# A Nanobody Against an Actinomycete Acyl Carrier Protein

The target, an acyl carrier protein from Actinomycetes: MATENTEPDKADTGPGTDPPPRPPQSHEEKVIAGIWAELLGVPDPPADVSFFQLGGYSLSLMRVGARLQEHFGLVVPIPDLFENVTVEAQAALVEKLFDQQLTELGE

The starting nanobody: QVKLEESGGGSVQAGGSLRLSCAASGHLFNPLRYGWFRQVPGKEREGVARIVTKSGLTWYADSVRDRFTISQDNAKNTVYLQMNSLKLEDTAIYYCTLVMVREDNPYSSKPVWGQGTQVTVSS

Predicted structure:
Amino acid sequence: MATENTEPDKADTGPGTDPPPRPPQSHEEKVIAGIWAELLGVPDPPADVSFFQLGGYSLSLMRVGARLQEHFGLVVPIPDLFENVTVEAQAALVEKLFDQQLTELGE
Amino acid sequence: QVKLEESGGGSVQAGGSLRLSCAASGHLFNPLRYGWFRQVPGKEREGVARIVTKSGLTWYADSVRDRFTISQDNAKNTVYLQMNSLKLEDTAIYYCTLVMVREDNPYSSKPVWGQGTQVTVSS
Repeated sequence: MATENTEPDKADTGPGTDPPPRPPQSHEEKVIAGIWAELLGVPDPPADVSFFQLGGYSLSLMRVGARLQEHFGLVVPIPDLFENVTVEAQAALVEKLFDQQLTELGE
Repeated sequence: QVKLEESGGGSVQAGGSLRLSCAASGHLFNPLRYGWFRQVPGKEREGVARIVTKSGLTWYADSVRDRFTISQDNAKNTVYLQMNSLKLEDTAIYYCTLVMVREDNPYSSKPVWGQGTQVTVSS
């Protein structure tokens, strides 16, 4: 049977042989990764790995939200933090919030 | 009642420069960021640049990166957009925005919009 080295190839799910995680690429992703590195004590967090897989928990995610608000100048709703738990998802969230907070909250 | 007033718009030949200003008046409660948007009639408004009031972090649309510079003077509650190397496609109405935390709900924010200033680039 296949050892756990998998994958010379196709989408076979072998434990422990996932492809290498993606590094942060955009400016927002690099900023967010820096915030995560500080709060989690994990250098160079990948852009596509869950905050919770890197040792985060609910309080530390709320601290990320506070750092995002200070750094990007926007309010980050708590449900959105819990729905967007990778560096790349948080970068996309920041862009979405910029648009939403200009459009939906101007009464 | 915060109000935003843009100035500095006008007509310029392609390759030229303009500097837009946007002065905020009234009591600014927990300002988060200024932004510049533009709109060509019949098209959706698009973001051009923004600056975070406290951190100074900037962002630019790809179409204007390296040609436009946003800056702020927080003592005067004013934001600027320096527009260099202007192109025909930069012709639009430019709007200033300021986003602040809502006084009645600190978990939400609201924008204030200026009335817009026309920028026309001709060849």

The site comprised a target loop, Gly73 to Val75, and helical residues including His27, His71, Phe72, Phe98, Gln101 and Leu102. At the start, the binder's CDR1 lay against the loop, CDR2 covered the histidines, and CDR3 and the framework met the helix around target Leu102.

Numbering is sequential along each chain and follows no antibody scheme. Every swap was in the binder. None of these candidates was made or assayed, so all structures and binding outcomes are computed predictions.

## 1. Leu32 to Tyr

The first candidate was Leu32 to Tyr, and its predicted binding was far weaker than that of the parent sequence, meaning the best design so far. In CDR1, leucine had rested against target Gly73 and Leu74. With tyrosine, no reliable binding arrangement emerged, perhaps because the loop left too little room for a ring. Leucine stayed.

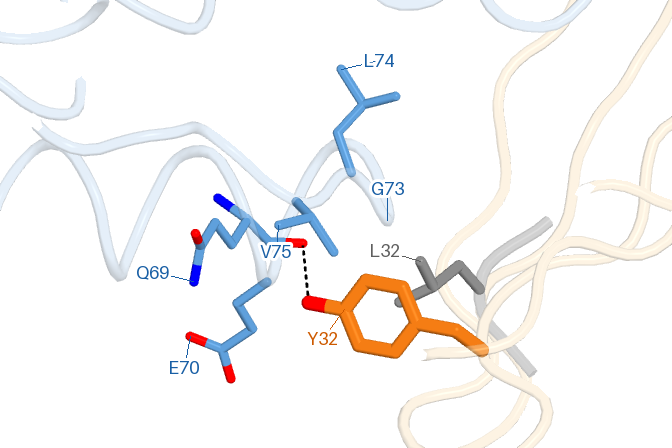
Leu32 to Tyr, with the old side chain in gray, the new in orange, and target Gln69, Glu70, Gly73, Leu74 and Val75 in blue. Here and below, any dashes link polar atoms that lie close in one sampled model; a bond that most other predictions lack is treated as absent in the text.

## 2. Val99 to Lys

With Val99 to Lys in place, the binder was predicted to fall far short of the parent sequence. This CDR3 valine had only grazed target Leu102, yet the lysine candidate could not be placed with confidence. A long, charged side chain may have been costly beside that nonpolar surface. The swap was dropped.

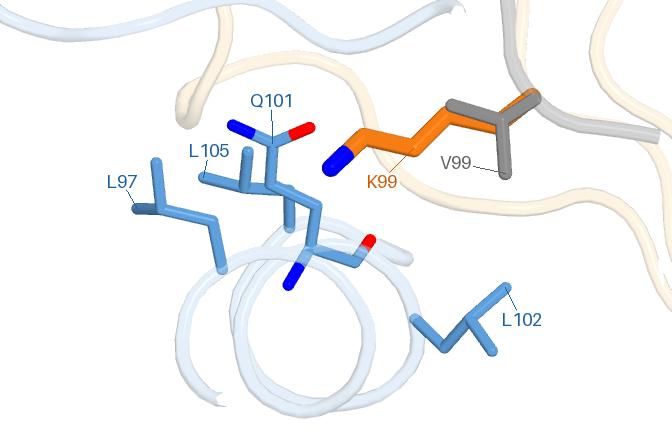
Val99 to Lys, laid onto the earlier design's pose, with target Leu97, Gln101, Leu102 and Leu105.

## 3. Leu57 to Glu

Leu57 to Glu was computed to be affinity-enhancing. The CDR2 leucine had lain against target His27, His71 and Phe72. Glutamate kept the His71 contact and hydrogen-bonded to His27, suggesting that a carboxylate suited these polar rings better than a hydrocarbon did. Binder Leu32 also reached target Gln69, and binder Arg33 bonded to target Gln101. This candidate became the parent sequence.

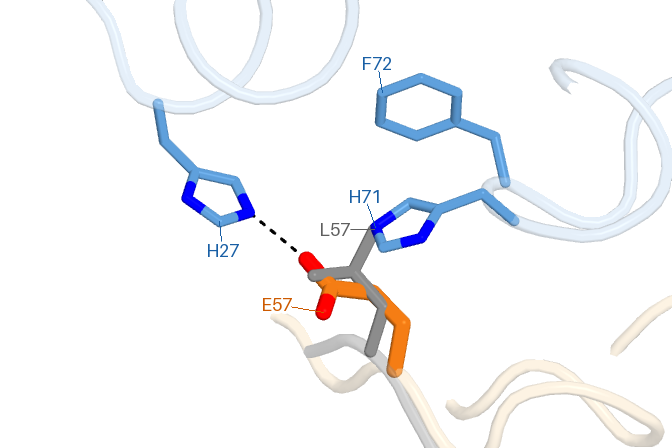
Leu57 to Glu beside target His27, His71 and Phe72.

## 4. Tyr107 to Trp

For the Tyr107 to Trp candidate, modelled binding was about on par with that of the parent sequence. Tyrosine in CDR3 had contacted target Ile78, and the larger indole reached target Met62 as well. Other contacts appeared, including a hydrogen bond from binder Thr97 to target Gln101, but they brought no clear benefit. Tyrosine was retained.

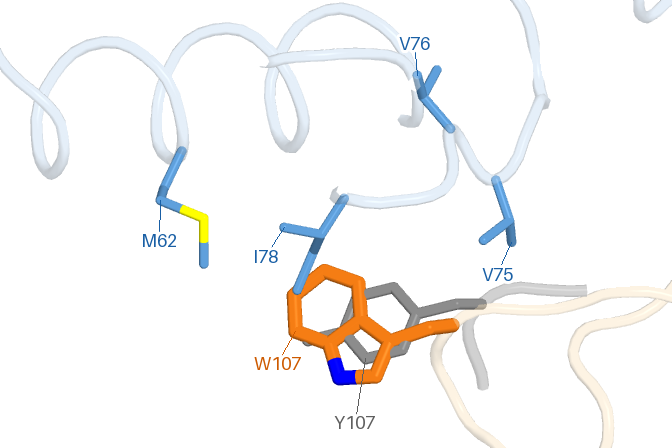
Tyr107 to Trp with target Met62, Val75, Val76 and Ile78.

## 5. Ser109 to Thr

Carrying Ser109 to Thr, the binder underperformed the parent sequence in the prediction. The CDR3 serine had hydrogen-bonded to target Gln101, whereas threonine leaned on target Val75, and binder Leu32 lost touch with target Gln69. The new nonpolar contact apparently did not repay these losses, and the candidate was set aside.

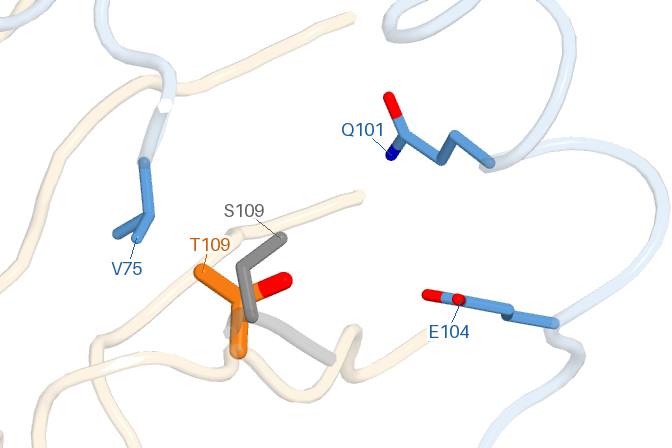
Ser109 to Thr with target Val75, Gln101 and Glu104.

## 6. Arg33 to Ser and Tyr107 to Phe

Together, Arg33 to Ser and Tyr107 to Phe were predicted to enhance affinity. In CDR1, serine preserved arginine's hydrogen bond to the target Gly73 backbone but gave up target Phe98 and Gln101. Phenylalanine, lacking tyrosine's hydroxyl, added target Met62, Gly65 and Gln69 to the existing Ile78 contact.

The binder shifted, and its Arg50 gained hydrogen bonds to target Gln101 and the backbone of target Phe72 and Gly73. Shortening residue 33 may have made room for this, but neither swap was tried alone, so the credit belonged to the pair. Both were carried forward.

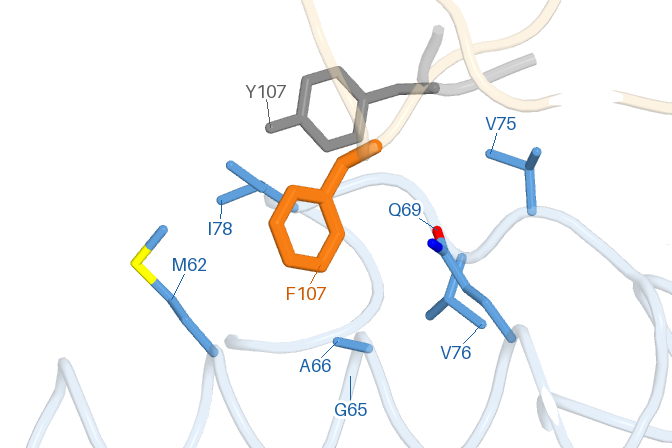
Tyr107 to Phe among target residues including Met62, Gly65, Gln69 and Ile78.

## 7. Phe29 to Pro

The candidate assessed here was Phe29 to Pro, and its computed binding was weaker than the parent sequence's. Neither residue made lasting contact with the target, so the contacts did not explain the loss. Proline restricts the backbone and may have altered the shape of CDR1. Phenylalanine stayed.

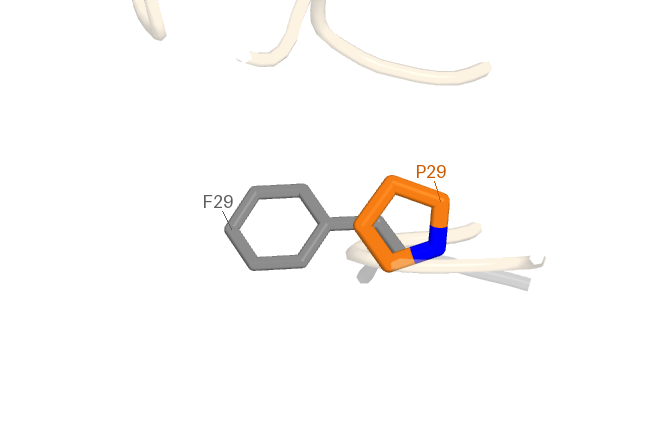
Phe29 to Pro, with no target residue near enough to be drawn.

## 8. Glu57 to Thr

With Glu57 to Thr, the binder was expected to underperform the parent sequence. Glutamate by now only brushed target His27 and His71, but threonine held no stable contact at all, and binder Arg50 lost its bond to target Gln101. Threonine was probably too short to reach the histidines, despite being polar. Glutamate was kept.

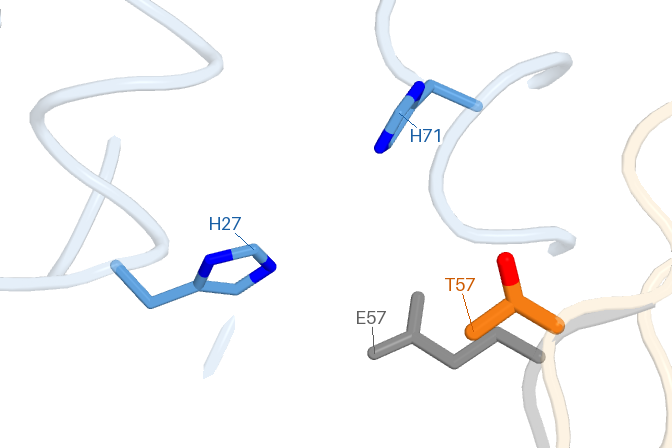
Glu57 to Thr with target His27 and His71.

## 9. Arg50 to Tyr

The prediction marked Arg50 to Tyr as sharply affinity-reducing. This CDR2 arginine had lain against target Phe98 while hydrogen-bonding to target Gln101 and the backbone of target Phe72 and Gly73. Tyrosine gave no credible complex, plausibly because a hydroxyl could not replace the spread of donors on a guanidinium group. The swap was rejected.

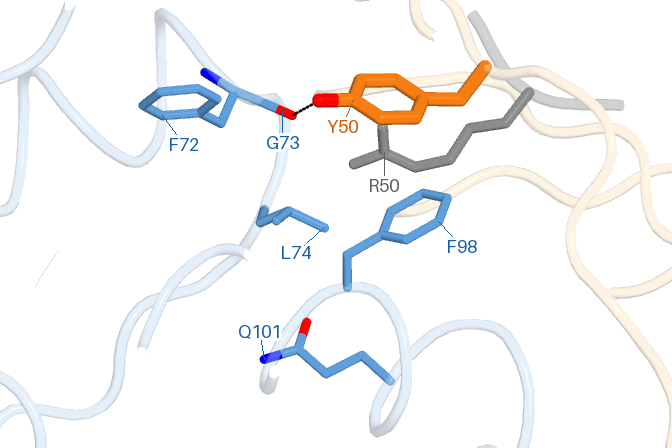
Arg50 to Tyr with target Phe72, Gly73, Leu74, Phe98 and Gln101.

## 10. Pro111 to Ala

For Pro111 to Ala, predicted binding was stronger than that of the parent sequence. The CDR3 proline no longer had any consistent contact with the target, and alanine merely skimmed target Leu105. So light a touch hardly explained the gain, though removing the proline ring may have let CDR3 settle more easily. Alanine entered the parent sequence.

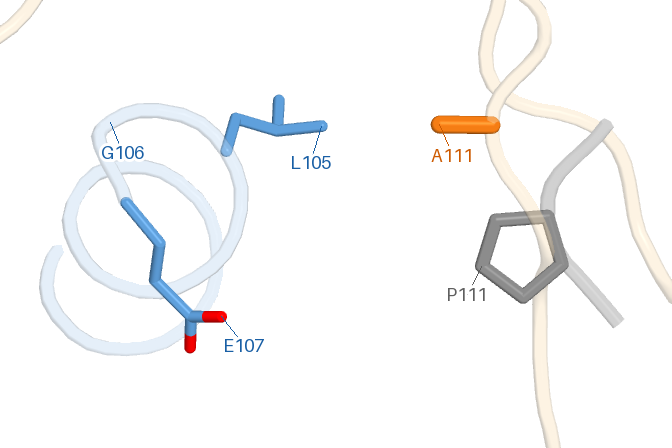
Pro111 to Ala near target Leu105, Gly106 and Glu107.

## 11. Val101 to Pro

With Val101 to Pro in place, the modelled binder greatly underperformed the parent sequence. Valine in CDR3 had lightly touched target Gln69 and Val75, and proline grazed only the latter. Binder Ser33 and Ser109 gained contacts with the target loop, but binder Leu32, Phe37 and Arg45 lost theirs with target Gln69, Gly106 and Leu105, respectively. Such scattered changes suggested a backbone distortion felt across the interface. Valine stayed.

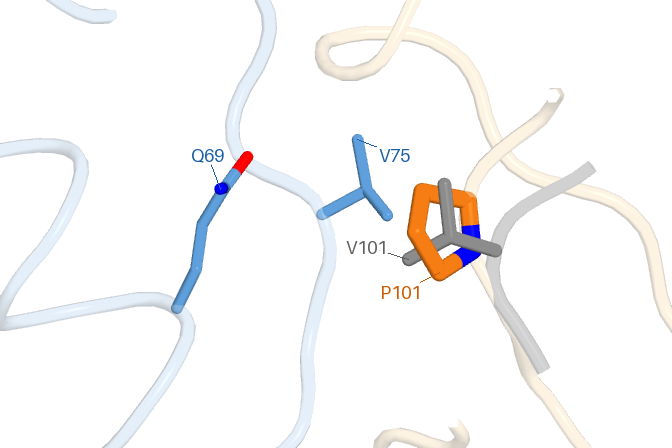
Val101 to Pro with target Gln69 and Val75.

## 12. Ala111 to Tyr

Ala111 to Tyr was computed to be roughly affinity-neutral. Where alanine had just reached target Leu105, tyrosine lay against it and target Glu104, hydrogen-bonding to the glutamate. Binder Thr97 and Val99 also gained contacts on that helix. The cost of stripping water from polar groups may have offset these additions. Alanine was retained.

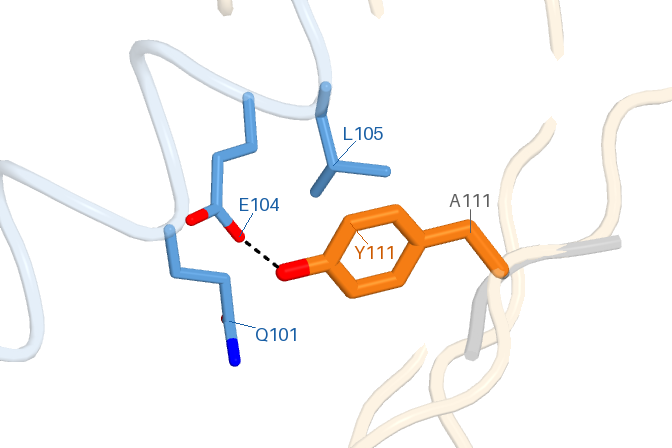
Ala111 to Tyr with target Gln101, Glu104 and Leu105.

## 13. Ser109 to Thr

Ser109 to Thr was assessed on the current parent sequence, and predicted binding was stronger. Serine now only brushed target Val75, and threonine, with its extra methyl group, made fuller contact. Binder Val99 gained contact with target Leu105, although binder Lys54 lost its salt bridge to target Glu70.

Unlike in candidate 5, serine had no hydrogen bond to target Gln101 to surrender, which may explain why the same swap had the opposite effect. Threonine was carried forward.

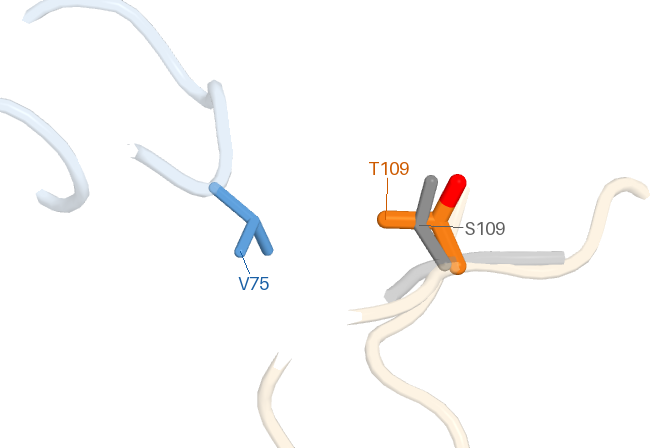
Ser109 to Thr beside target Val75.

## 14. Leu32 to Phe

With Leu32 to Phe, the binder was predicted to trail the parent sequence by a wide margin. Leucine had fitted against target Gln69 and Gly73, while phenylalanine met Gly73 and Leu74. Binder Phe37 and Arg45 lost contact with target Gly106, as did binder Phe107 with target Ile78. Since tyrosine had also fared poorly, the ring itself seemed a likelier obstacle than the hydroxyl. Leucine stayed.

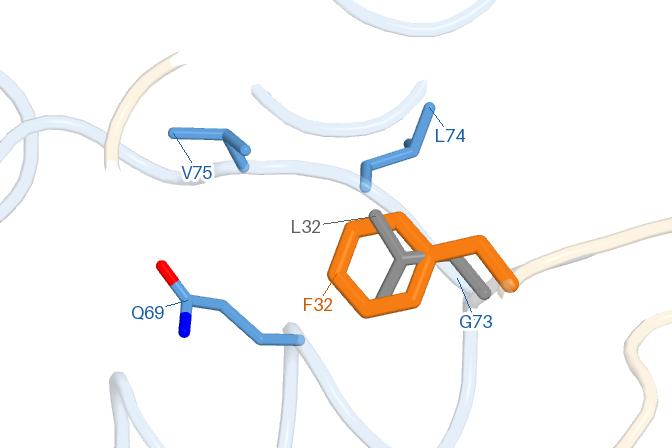
Leu32 to Phe with target Gln69, Gly73, Leu74 and Val75.

## 15. Leu32 to Lys and Ala111 to Trp

The pairing of Leu32 to Lys with Ala111 to Trp was predicted to be severely affinity-reducing. Leucine had contacted target Gln69 and Gly73, and alanine had grazed target Leu105, but the candidate found no dependable orientation. Earlier results cast more suspicion on position 32, since position 111 had tolerated tyrosine, but the effects could not be separated. Neither swap was kept.

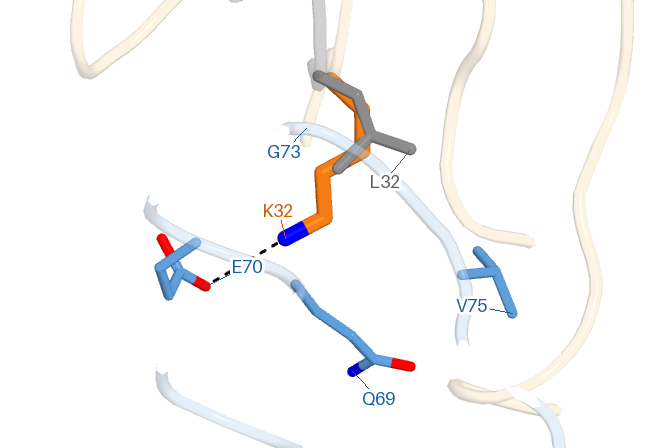
Leu32 to Lys with target Gln69, Glu70, Gly73 and Val75.

## 16. Arg50 to Tyr

Arg50 to Tyr was assessed on the current parent sequence, and computed binding was far weaker. Arginine had still engaged target Phe98, Gln101 and the Phe72 and Gly73 backbone, and tyrosine again yielded no trustworthy complex. The need for those hydrogen bonds had apparently outlasted the changes in CDR3. Arginine stayed.

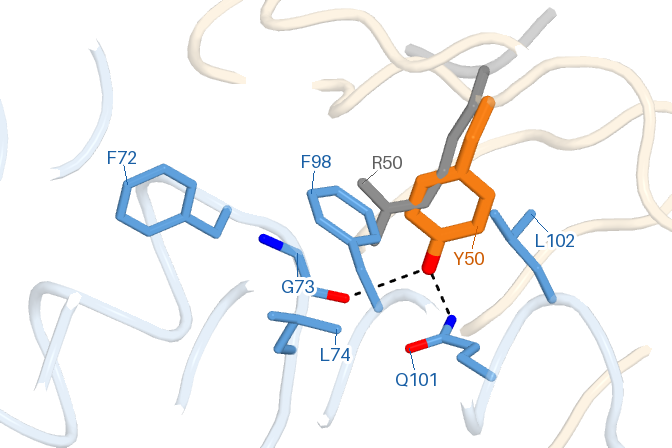
Arg50 to Tyr with target Phe72, Gly73, Leu74, Phe98, Gln101 and Leu102.

## What the target wanted

The best design overall was candidate 13: QVKLEESGGGSVQAGGSLRLSCAASGHLFNPLSYGWFRQVPGKEREGVARIVTKSGETWYADSVRDRFTISQDNAKNTVYLQMNSLKLEDTAIYYCTLVMVREDNPFSTKAVWGQGTQVTVSS

It carried Arg33 to Ser, Leu57 to Glu, Tyr107 to Phe, Ser109 to Thr and Pro111 to Ala. Its interface was modelled with confidence, and its predicted binding was far better than the starting nanobody's.

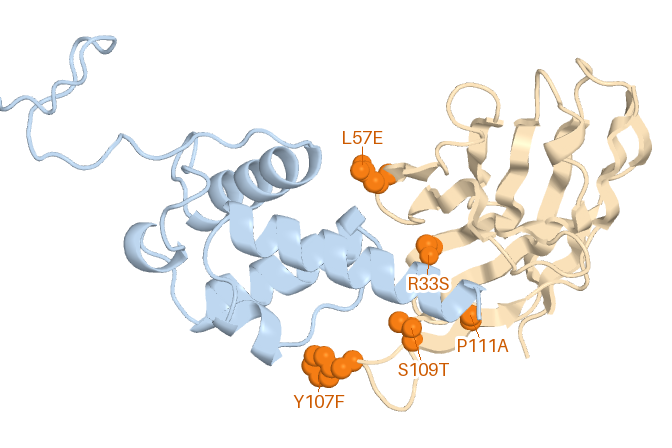
The final complex, with the target in pale blue, the binder in pale orange and side chains that differ from the start as orange spheres.

The predictions favored a binder anchored around target Gly73, with aliphatic Leu32 against the loop and Arg50 donating hydrogen bonds to the backbone. Binder Val52 and Ser55 met target His71, and glutamate, long and polar, was preferred at position 57 beside the target histidines.

Largely nonpolar contacts completed the interface: binder Phe37, Val99 and Trp113 on target Leu105, binder Trp59 on target Phe98 and Leu102, and binder Phe107 on target Val75 and Ile78. In the binder, Phe107 was favored jointly with a small Ser33, alanine sufficed at 111, and threonine helped at 109 once serine's hydrogen bond was already gone.

The predictions disfavored aromatic rings at binder positions 32 and 50, threonine at 57, lysine at 99, and proline at 29, 101 and 111. Larger rings at 107 or 111 added contacts without improving predicted binding.